# Side-chain swaps in a minibinder for a bacterial DUF3305 protein

Target, a bacterial DUF3305 domain-containing protein: MEGVFLKSGSNNITLHVAVLLQRFKIDNPWITEKWQAIGVIPTKENVEQTNEITLISNINNEPIYQYDGFILELVRDELDSYYQNLVSDNASIFVVCREDDDNRPNPFLVTLSYDEAAIYMETDETVYAMAIDIQIYQTIERFVLENYKPEKRKKRKLVKGTAGEHYQKMSVYE

Starting binder, 82 residues: MKTKEDVVKNKEELEELLEQLFEAFKAFIQNDSLSRKEQRELQAVLIAAIRFFYIDPDAYEDIEKSETLMKKARKVLKAVNQ

A model of the two together, with the target as the first chain:
């Protein structure tokens, strides 16, 4: 029983992802353009990991750039965090960017952890929160379902012997 | 039901939908005009459409996938455009 979930190395999943950023034209005399991270997508794993930036569209002079080379690693130690993210009303993937001298954001971190992203929210870095791509969502959902079983693990009862057993925590799982 | 004509029609229609998705997302960026749920649905469909057009070069051959995406795009555009 515990062997399946205790083999952390065999249970980890690595996802290769890219960040999509777009520059929009803005009708404003002071700010004529605005950058926005518009998504994080899964990419095929290559033997050679690259940090390529590819222009994938420039319709109406509002270019979309694909930033390859990012890694999401799903680990058992974070299963509770993944579960809470998935069941929340705002399941999110986060991209942290550092602006360059031309006010262009350059992504350097992709994470499913709010706590990790929040560290950067207290700096001058820009943090984008986005919907989770369906393929990434399905992957993390399957990882959680296969490795996280809170009902069965929380069905401890009474270890609480007589004396101290009474109104301690109780997740109400069966 | 995979014909060359069906593939071309779906590509043209999805291209029009992609333009509408871009305009809806741009309007949100400028005016913060959408609820969080609407934003997330719009963003998810926009990304799927971008991937279909620019990233997965063989996607057009999967008629069922493109029709599913078009249905999702129409639904979200109706919701955000009222």
């Amino acid at each position: 029983m515990e062997g399946v979930f205790l083999k952390s190395g065999s249970n980890n999943i690595t996802l290769h992802v890219a960040v999509l950023l777009q520059r929009f034209k803005i009708d404003n005399p002071w700010i004529t353009e605005k950058w926005q991270a518009i998504g994080v997508i899964p990419t095929k794993e290559n033997v050679e990991q690259t940090n390529e930036i590819t222009l994938i569209s420039n319709i109406n002079n509002e270019p979309i750039y694909q930033y390859d080379g990012f890694i999401l690693e799903l680990v058992r130690d974070e299963l509770d965090s993944y579960y809470q993210n998935l069941v929340s009303d705002n399941a999110s993937i986060f991209v942290v960017c550092r602006e360059d001298d031309d006010n262009r954001p350059n992504p350097f971190l992709v994470t499913l952890s709010y706590d990790e992203a929040a560290i950067y929210m207290e700096t001058d870095e820009t943090v984008y929160a986005m919907a989770i791509d369906i393929q990434i969502y399905q992957t993390i959902e399957r990882f959680v379902l296969e490795n996280y079983k809170p009902e069965k693990r929380k069905k401890r009862k009474l270890v609480k012997g007589t004396a101290g057993e009474h109104y301690q925590k109780m997740s109400v799982y069966e | 039901m995979k014909t060359k004509e069906d593939v071309v029609k779906n590509k043209e229609e999805l291209e029009e939908l992609l333009e509408q998705l871009f305009e809806a997302f741009k309007a949100f960026i400028q005016n913060d005009s959408l609820s969080r749920k609407e934003q997330r649905e719009l963003q998810a469909v926009l990304i799927a459409a971008i991937r279909f057009f620019y990233i997965d070069p063989d996607a057009y051959e999967d008629i069922e996938k493109s029709e599913t995406l078009m249905k999702k795009a129409r639904k979200v555009l109706k919701a955000v455009n009222q």

The site was largely a strand surface with flanking loops. The binder's first helix lay along target Gln22, Phe24, Gln36 and Glu62, while its second crossed target Ile38 and Ile41, reaching Ile56 and the loop around Ala131. All structures and binding effects here were computed, not measured. Each trial modified the best design so far, called the template.

## Trial 1: K26L, R40E, I50G

Together, K26L, R40E and I50G gave a far poorer predicted binder, which the model could not place reliably. Binder Lys26 had formed a salt bridge with target Glu62, Arg40 had hydrogen-bonded to target Ser92, and Ile50 had touched target Ile64. The swaps removed a charge, reversed another and deleted a hydrophobic side chain, so the blame cannot be apportioned.

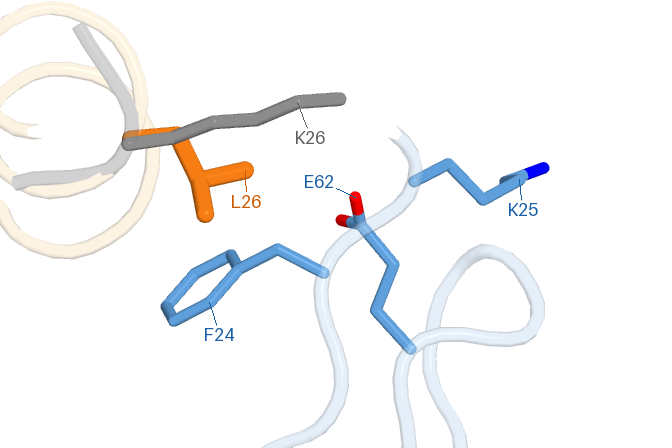
K26L laid onto the template's pose near target Phe24, Lys25 and Glu62, with the old side chain gray, the new one orange and target residues blue. Each close-up shows one of several predicted models, with close polar atoms joined by dashes; only those that persist from model to model count as bonds in the text.

## Trial 2: I50L, I55T

With I50L and I55T, the modelled interaction got weaker. On the second helix, Leu50 still reached target Ile64, but the smaller, polar Thr55 lost isoleucine's contacts with target Ile41 and Ile56. That makes position 55 the likelier cause, though neither swap was tested alone.

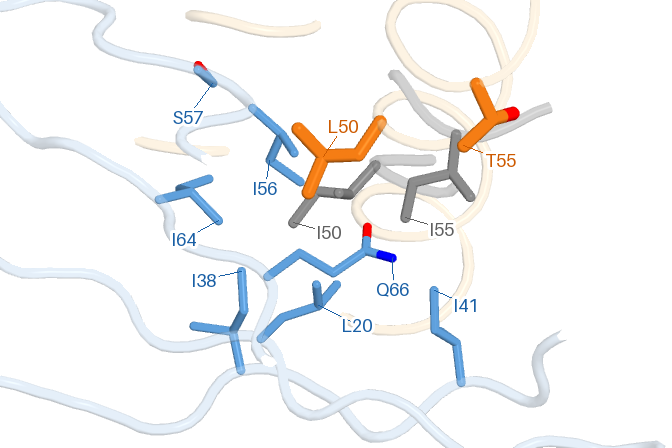
I50L and I55T among target Ile41, Ile56 and Ile64.

## Trial 3: I29K

I29K was disfavored by the calculation. Binder Ile29, on the first helix, had rested against target Lys34 and Gln36, and lysine kept only Gln36. Nearby, binder Phe25 lost touch with target Phe24. A flexible, charged chain probably covered this patch less well, especially beside another lysine.

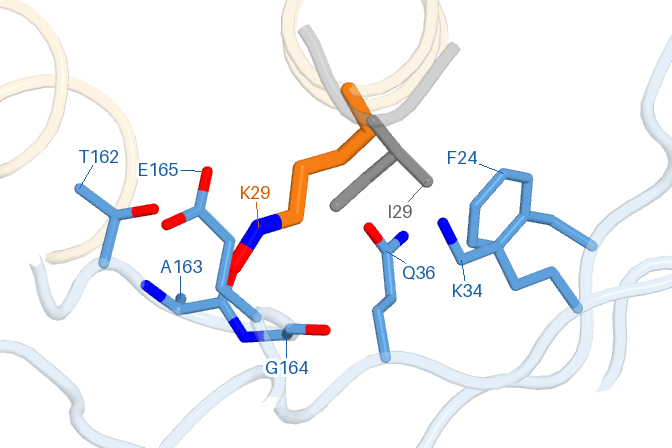
I29K with target Phe24, Lys34 and Gln36.

## Trial 4: K26M, Q43M

The pair K26M and Q43M ranked far lower and left the binder's position uncertain. Binder Lys26 had hydrogen-bonded to the backbone of target Lys25 besides pairing with Glu62, and binder Gln43 had bonded to the backbone of target Ile38 and Ala131. Methionine is similar in length but donates no side-chain hydrogen bonds, so both helices plausibly lost an anchor.

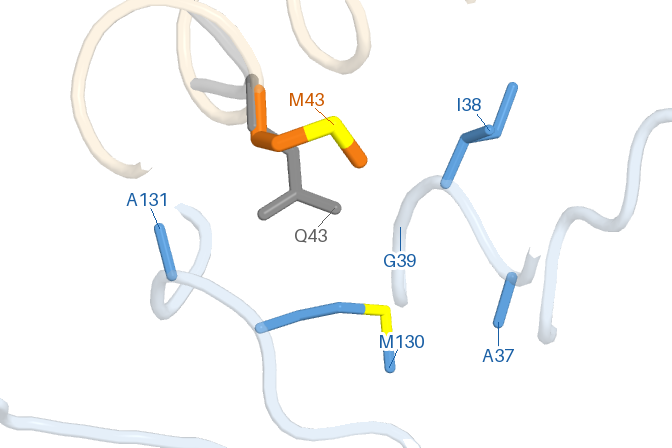
Q43M laid onto the template's pose beside target Ile38, Met130 and Ala131.

## Trial 5: Y54V

Y54V proved inferior by the score. Binder Tyr54, on the second helix, had leaned on target Ile56 and Ser57 and hydrogen-bonded to the serine. Valine retained only Ile56, suggesting that the ring's reach and its hydroxyl were useful here.

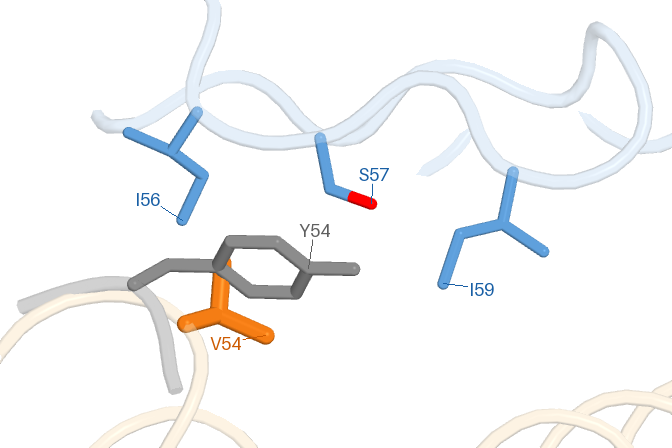
Y54V near target Ile56, Ser57 and Ile59.

## Trial 6: I47Y

The modelled interaction became much weaker with I47Y. Binder Ile47 had sat against target Ile38 and Gly39, in the middle of the second helix's footprint. No dependable arrangement emerged for the variant, but a rigid aromatic ring may simply have been too large so close to the target strand.

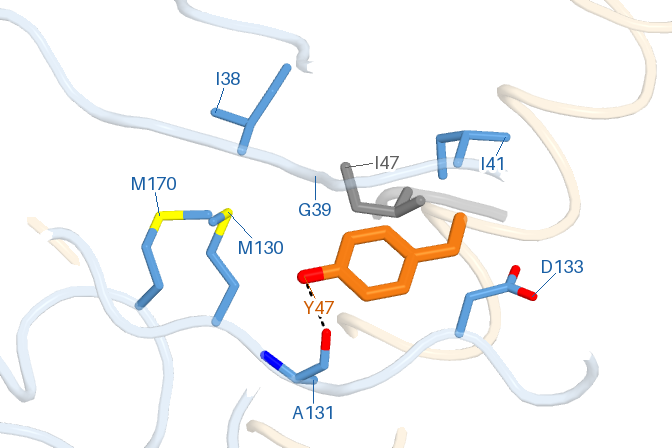
I47Y with target Ile38, Gly39 and Ile41.

## Trial 7: F25M, K26L

Combining F25M with K26L made a poorer predicted binder. Binder Phe25 had spanned target Phe24, Gln36 and Ile38, with Lys26 supplying polar contacts next door. Losing both ring and charge may have loosened the first helix, although the predicted complex was too uncertain to show it.

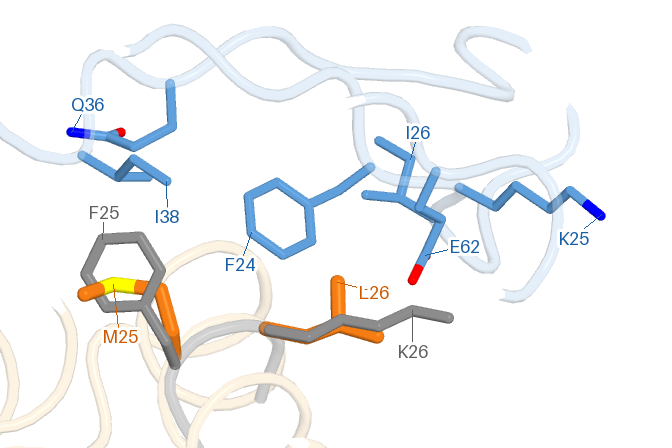
F25M and K26L near target Phe24, Gln36, Ile38 and Glu62.

## Trial 8: E19M, A44K

The calculation favored E19M with A44K, and this variant became the template. Neither original residue had touched the target consistently. Now Met19 on the first helix met target Ile59, a natural hydrophobic partner, and Lys44 on the second was long enough to lie against target Ala131. Either or both could account for the gain.

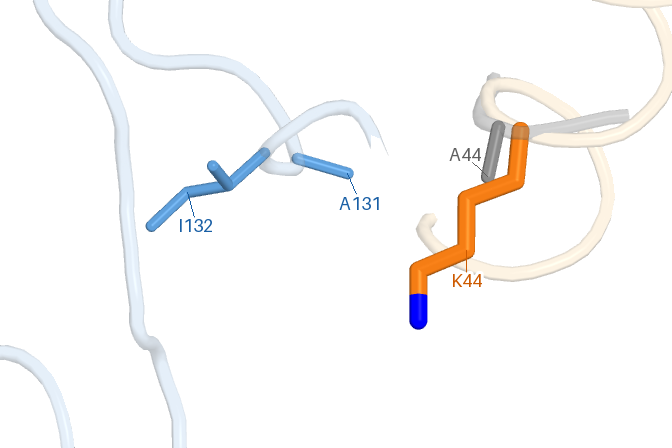
A44K beside target Ala131 and Ile132.

## Trial 9: R51K

R51K ranked higher and was carried forward. In the template, binder Arg51 had touched target Ile41 and Pro42 and formed a salt bridge with Asp133. Lysine gave up Pro42, kept the other interactions and added a hydrogen bond to target Gln135. Its compact charged tip perhaps fitted better between those polar partners.

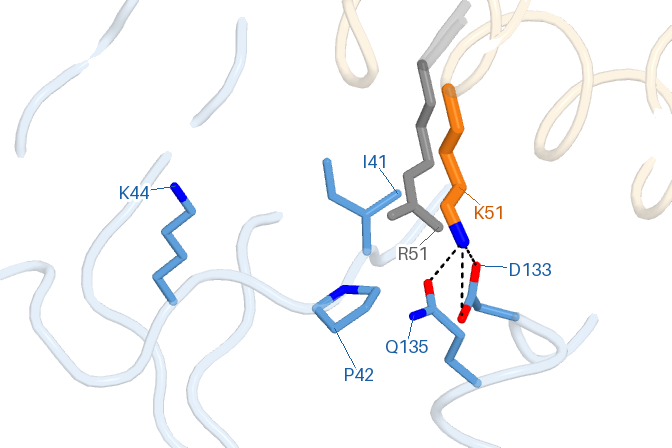
R51K with target Ile41, Pro42, Asp133 and Gln135.

## Trial 10: K26L

On its own, K26L weakened the modelled interaction. Binder Leu26 still touched target Phe24, but the salt bridge to target Glu62 and the hydrogen bond to the Lys25 backbone were gone. Hydrophobic contact apparently could not replace them, consistent with the earlier variants that lacked this lysine.

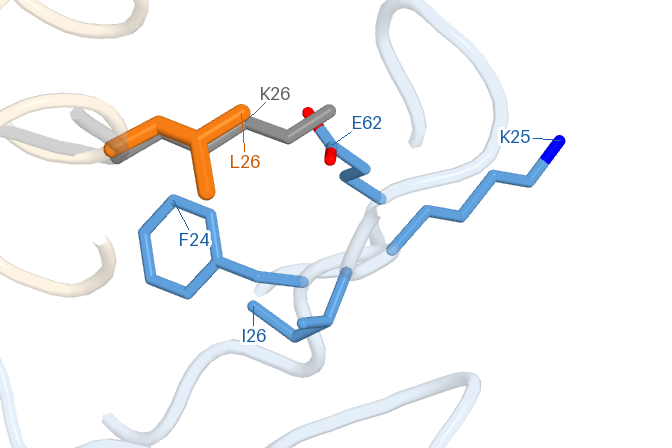
K26L near target Phe24, Lys25 and Glu62.

## Trial 11: Q39L, I47L, A48K

Q39L, I47L and A48K, all on the second helix, yielded a better predicted binder and the next template. Ile47 had by then been touching only target Gly39, whereas Leu47 also reached Ile41 and Asp133. Binder positions 39 and 48 made no lasting target contact before or after. Leucine's different branching is the most visible explanation, but the others may have helped, since all three new residues suit a helix.

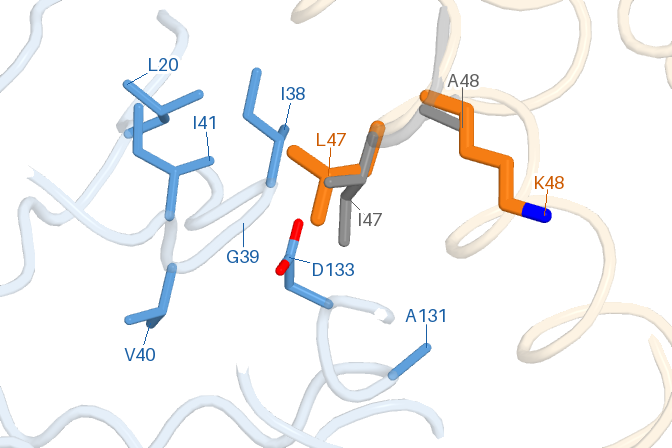
I47L and A48K near target Gly39, Ile41 and Asp133.

## Trial 12: R36L

R36L was superior by the score and joined the template. Binder Arg36, on the second helix, had touched target Asn90 and formed a salt bridge with Glu165. Leucine kept Asn90 and settled against Gln168, while binder Gln43 gained contact with target Met130 and Tyr54 with target Ile59. An exposed salt bridge can be worth little, and the shorter side chain may have let the helix seat better.

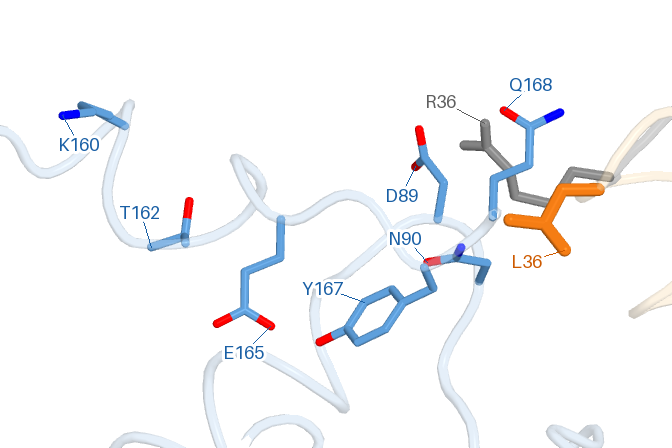
R36L with target Asn90, Glu165 and Gln168.

## Trial 13: F25V, L36T

Introducing F25V and L36T lowered the ranking. Binder Val25 held on to target Phe24 but lost Gln36 and Ile38, and binder Thr36 lost both Asn90 and Gln168. Each replacement is shorter and beta-branched, so reduced reach or less stable helices could be responsible.

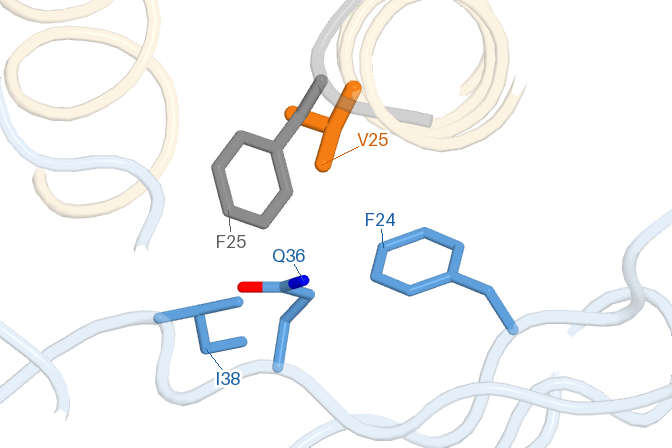
F25V facing target Phe24, Gln36 and Ile38.

## Trial 14: I29T

I29T came out as a poorer predicted binder. Binder Ile29 had been covering target Phe24, Lys34 and Gln36. Thr29 kept Gln36 and made a backbone hydrogen bond with Lys34, but no longer reached Phe24. As with lysine here, a more polar residue seemed an inadequate substitute for isoleucine's hydrophobic bulk.

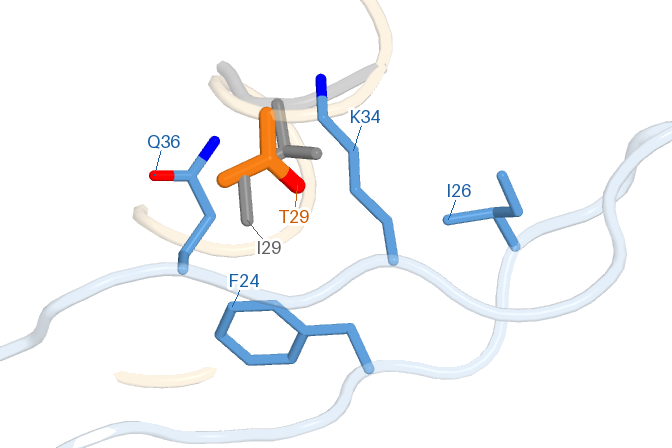
I29T with target Phe24, Lys34 and Gln36.

## Trial 15: M19E, L36P

M19E, a return to the starting residue, was paired with L36P, and the calculation disfavored the result. Binder Glu19 lost methionine's contact with target Ile59, and Pro36 lost leucine's with target Asn90 and Gln168. Proline may also have disturbed the helix, so this was no clean test of Met19.

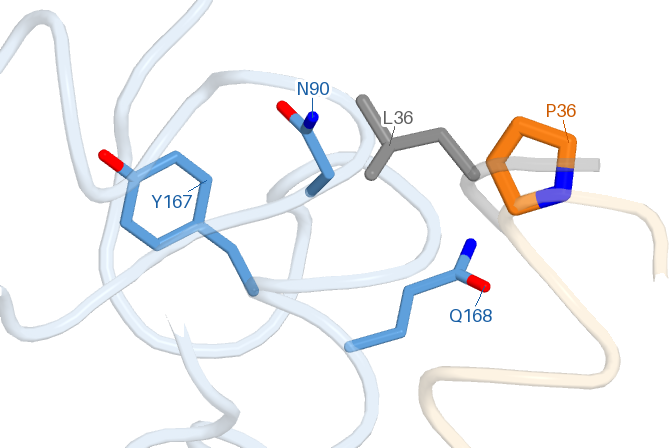
L36P near target Asn90, Tyr167 and Gln168.

## Trial 16: F25W

The variant with F25W ranked lower. Binder Trp25 kept target Phe24 and Gln36 and hydrogen-bonded to Gln22, but lost Ile38, while binder Phe22 lost its own contact with target Gln22. The larger ring probably fitted the space less well than phenylalanine, despite its new bond.

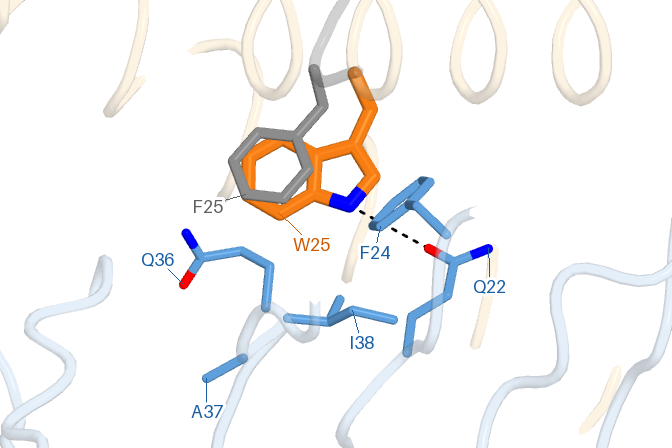
F25W among target Gln22, Phe24, Gln36 and Ile38.

## The resulting design

The best design came from trial 12 and carried E19M, R36L, Q39L, A44K, I47L, A48K and R51K. It was a far better predicted binder than the start, with a confidently modelled interface.

Final sequence: MKTKEDVVKNKEELEELLMQLFEAFKAFIQNDSLSLKELRELQKVLLKAIKFFYIDPDAYEDIEKSETLMKKARKVLKAVNQ

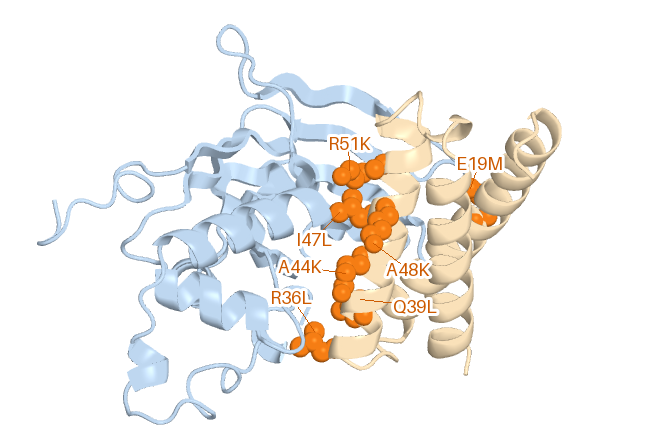
The whole final complex, with the target pale blue, the binder pale orange and side chains that differ from the start as orange spheres.

## What this target wants

On the binder's first helix, the predictions favor Phe25 over target Phe24 and Ile38, hydrophobic Ile29 beside it, and Lys26 to engage target Glu62 and the Lys25 backbone.

On the second, they favor leucine at 36 near target Asn90 and Gln168, lysine at 51 by target Asp133 and Gln135, and tyrosine at 54 for target Ile56 and Ser57. Support is less direct for Met19, Lys44 and Leu47, which arrived in groups, and for hydrogen-bonding Arg40 and Gln43 and hydrophobic Ile50 and Ile55, which were only replaced in combinations.

The calculations argue against a bulky aromatic at 47, resizing Phe25, polar residues at 29, shortening Tyr54 and removing the charge at 26. Fit seemed to matter more than simply adding polar bonds: Thr29 and Trp25 each gained one and ranked lower, while Leu36 gave up a salt bridge and ranked higher.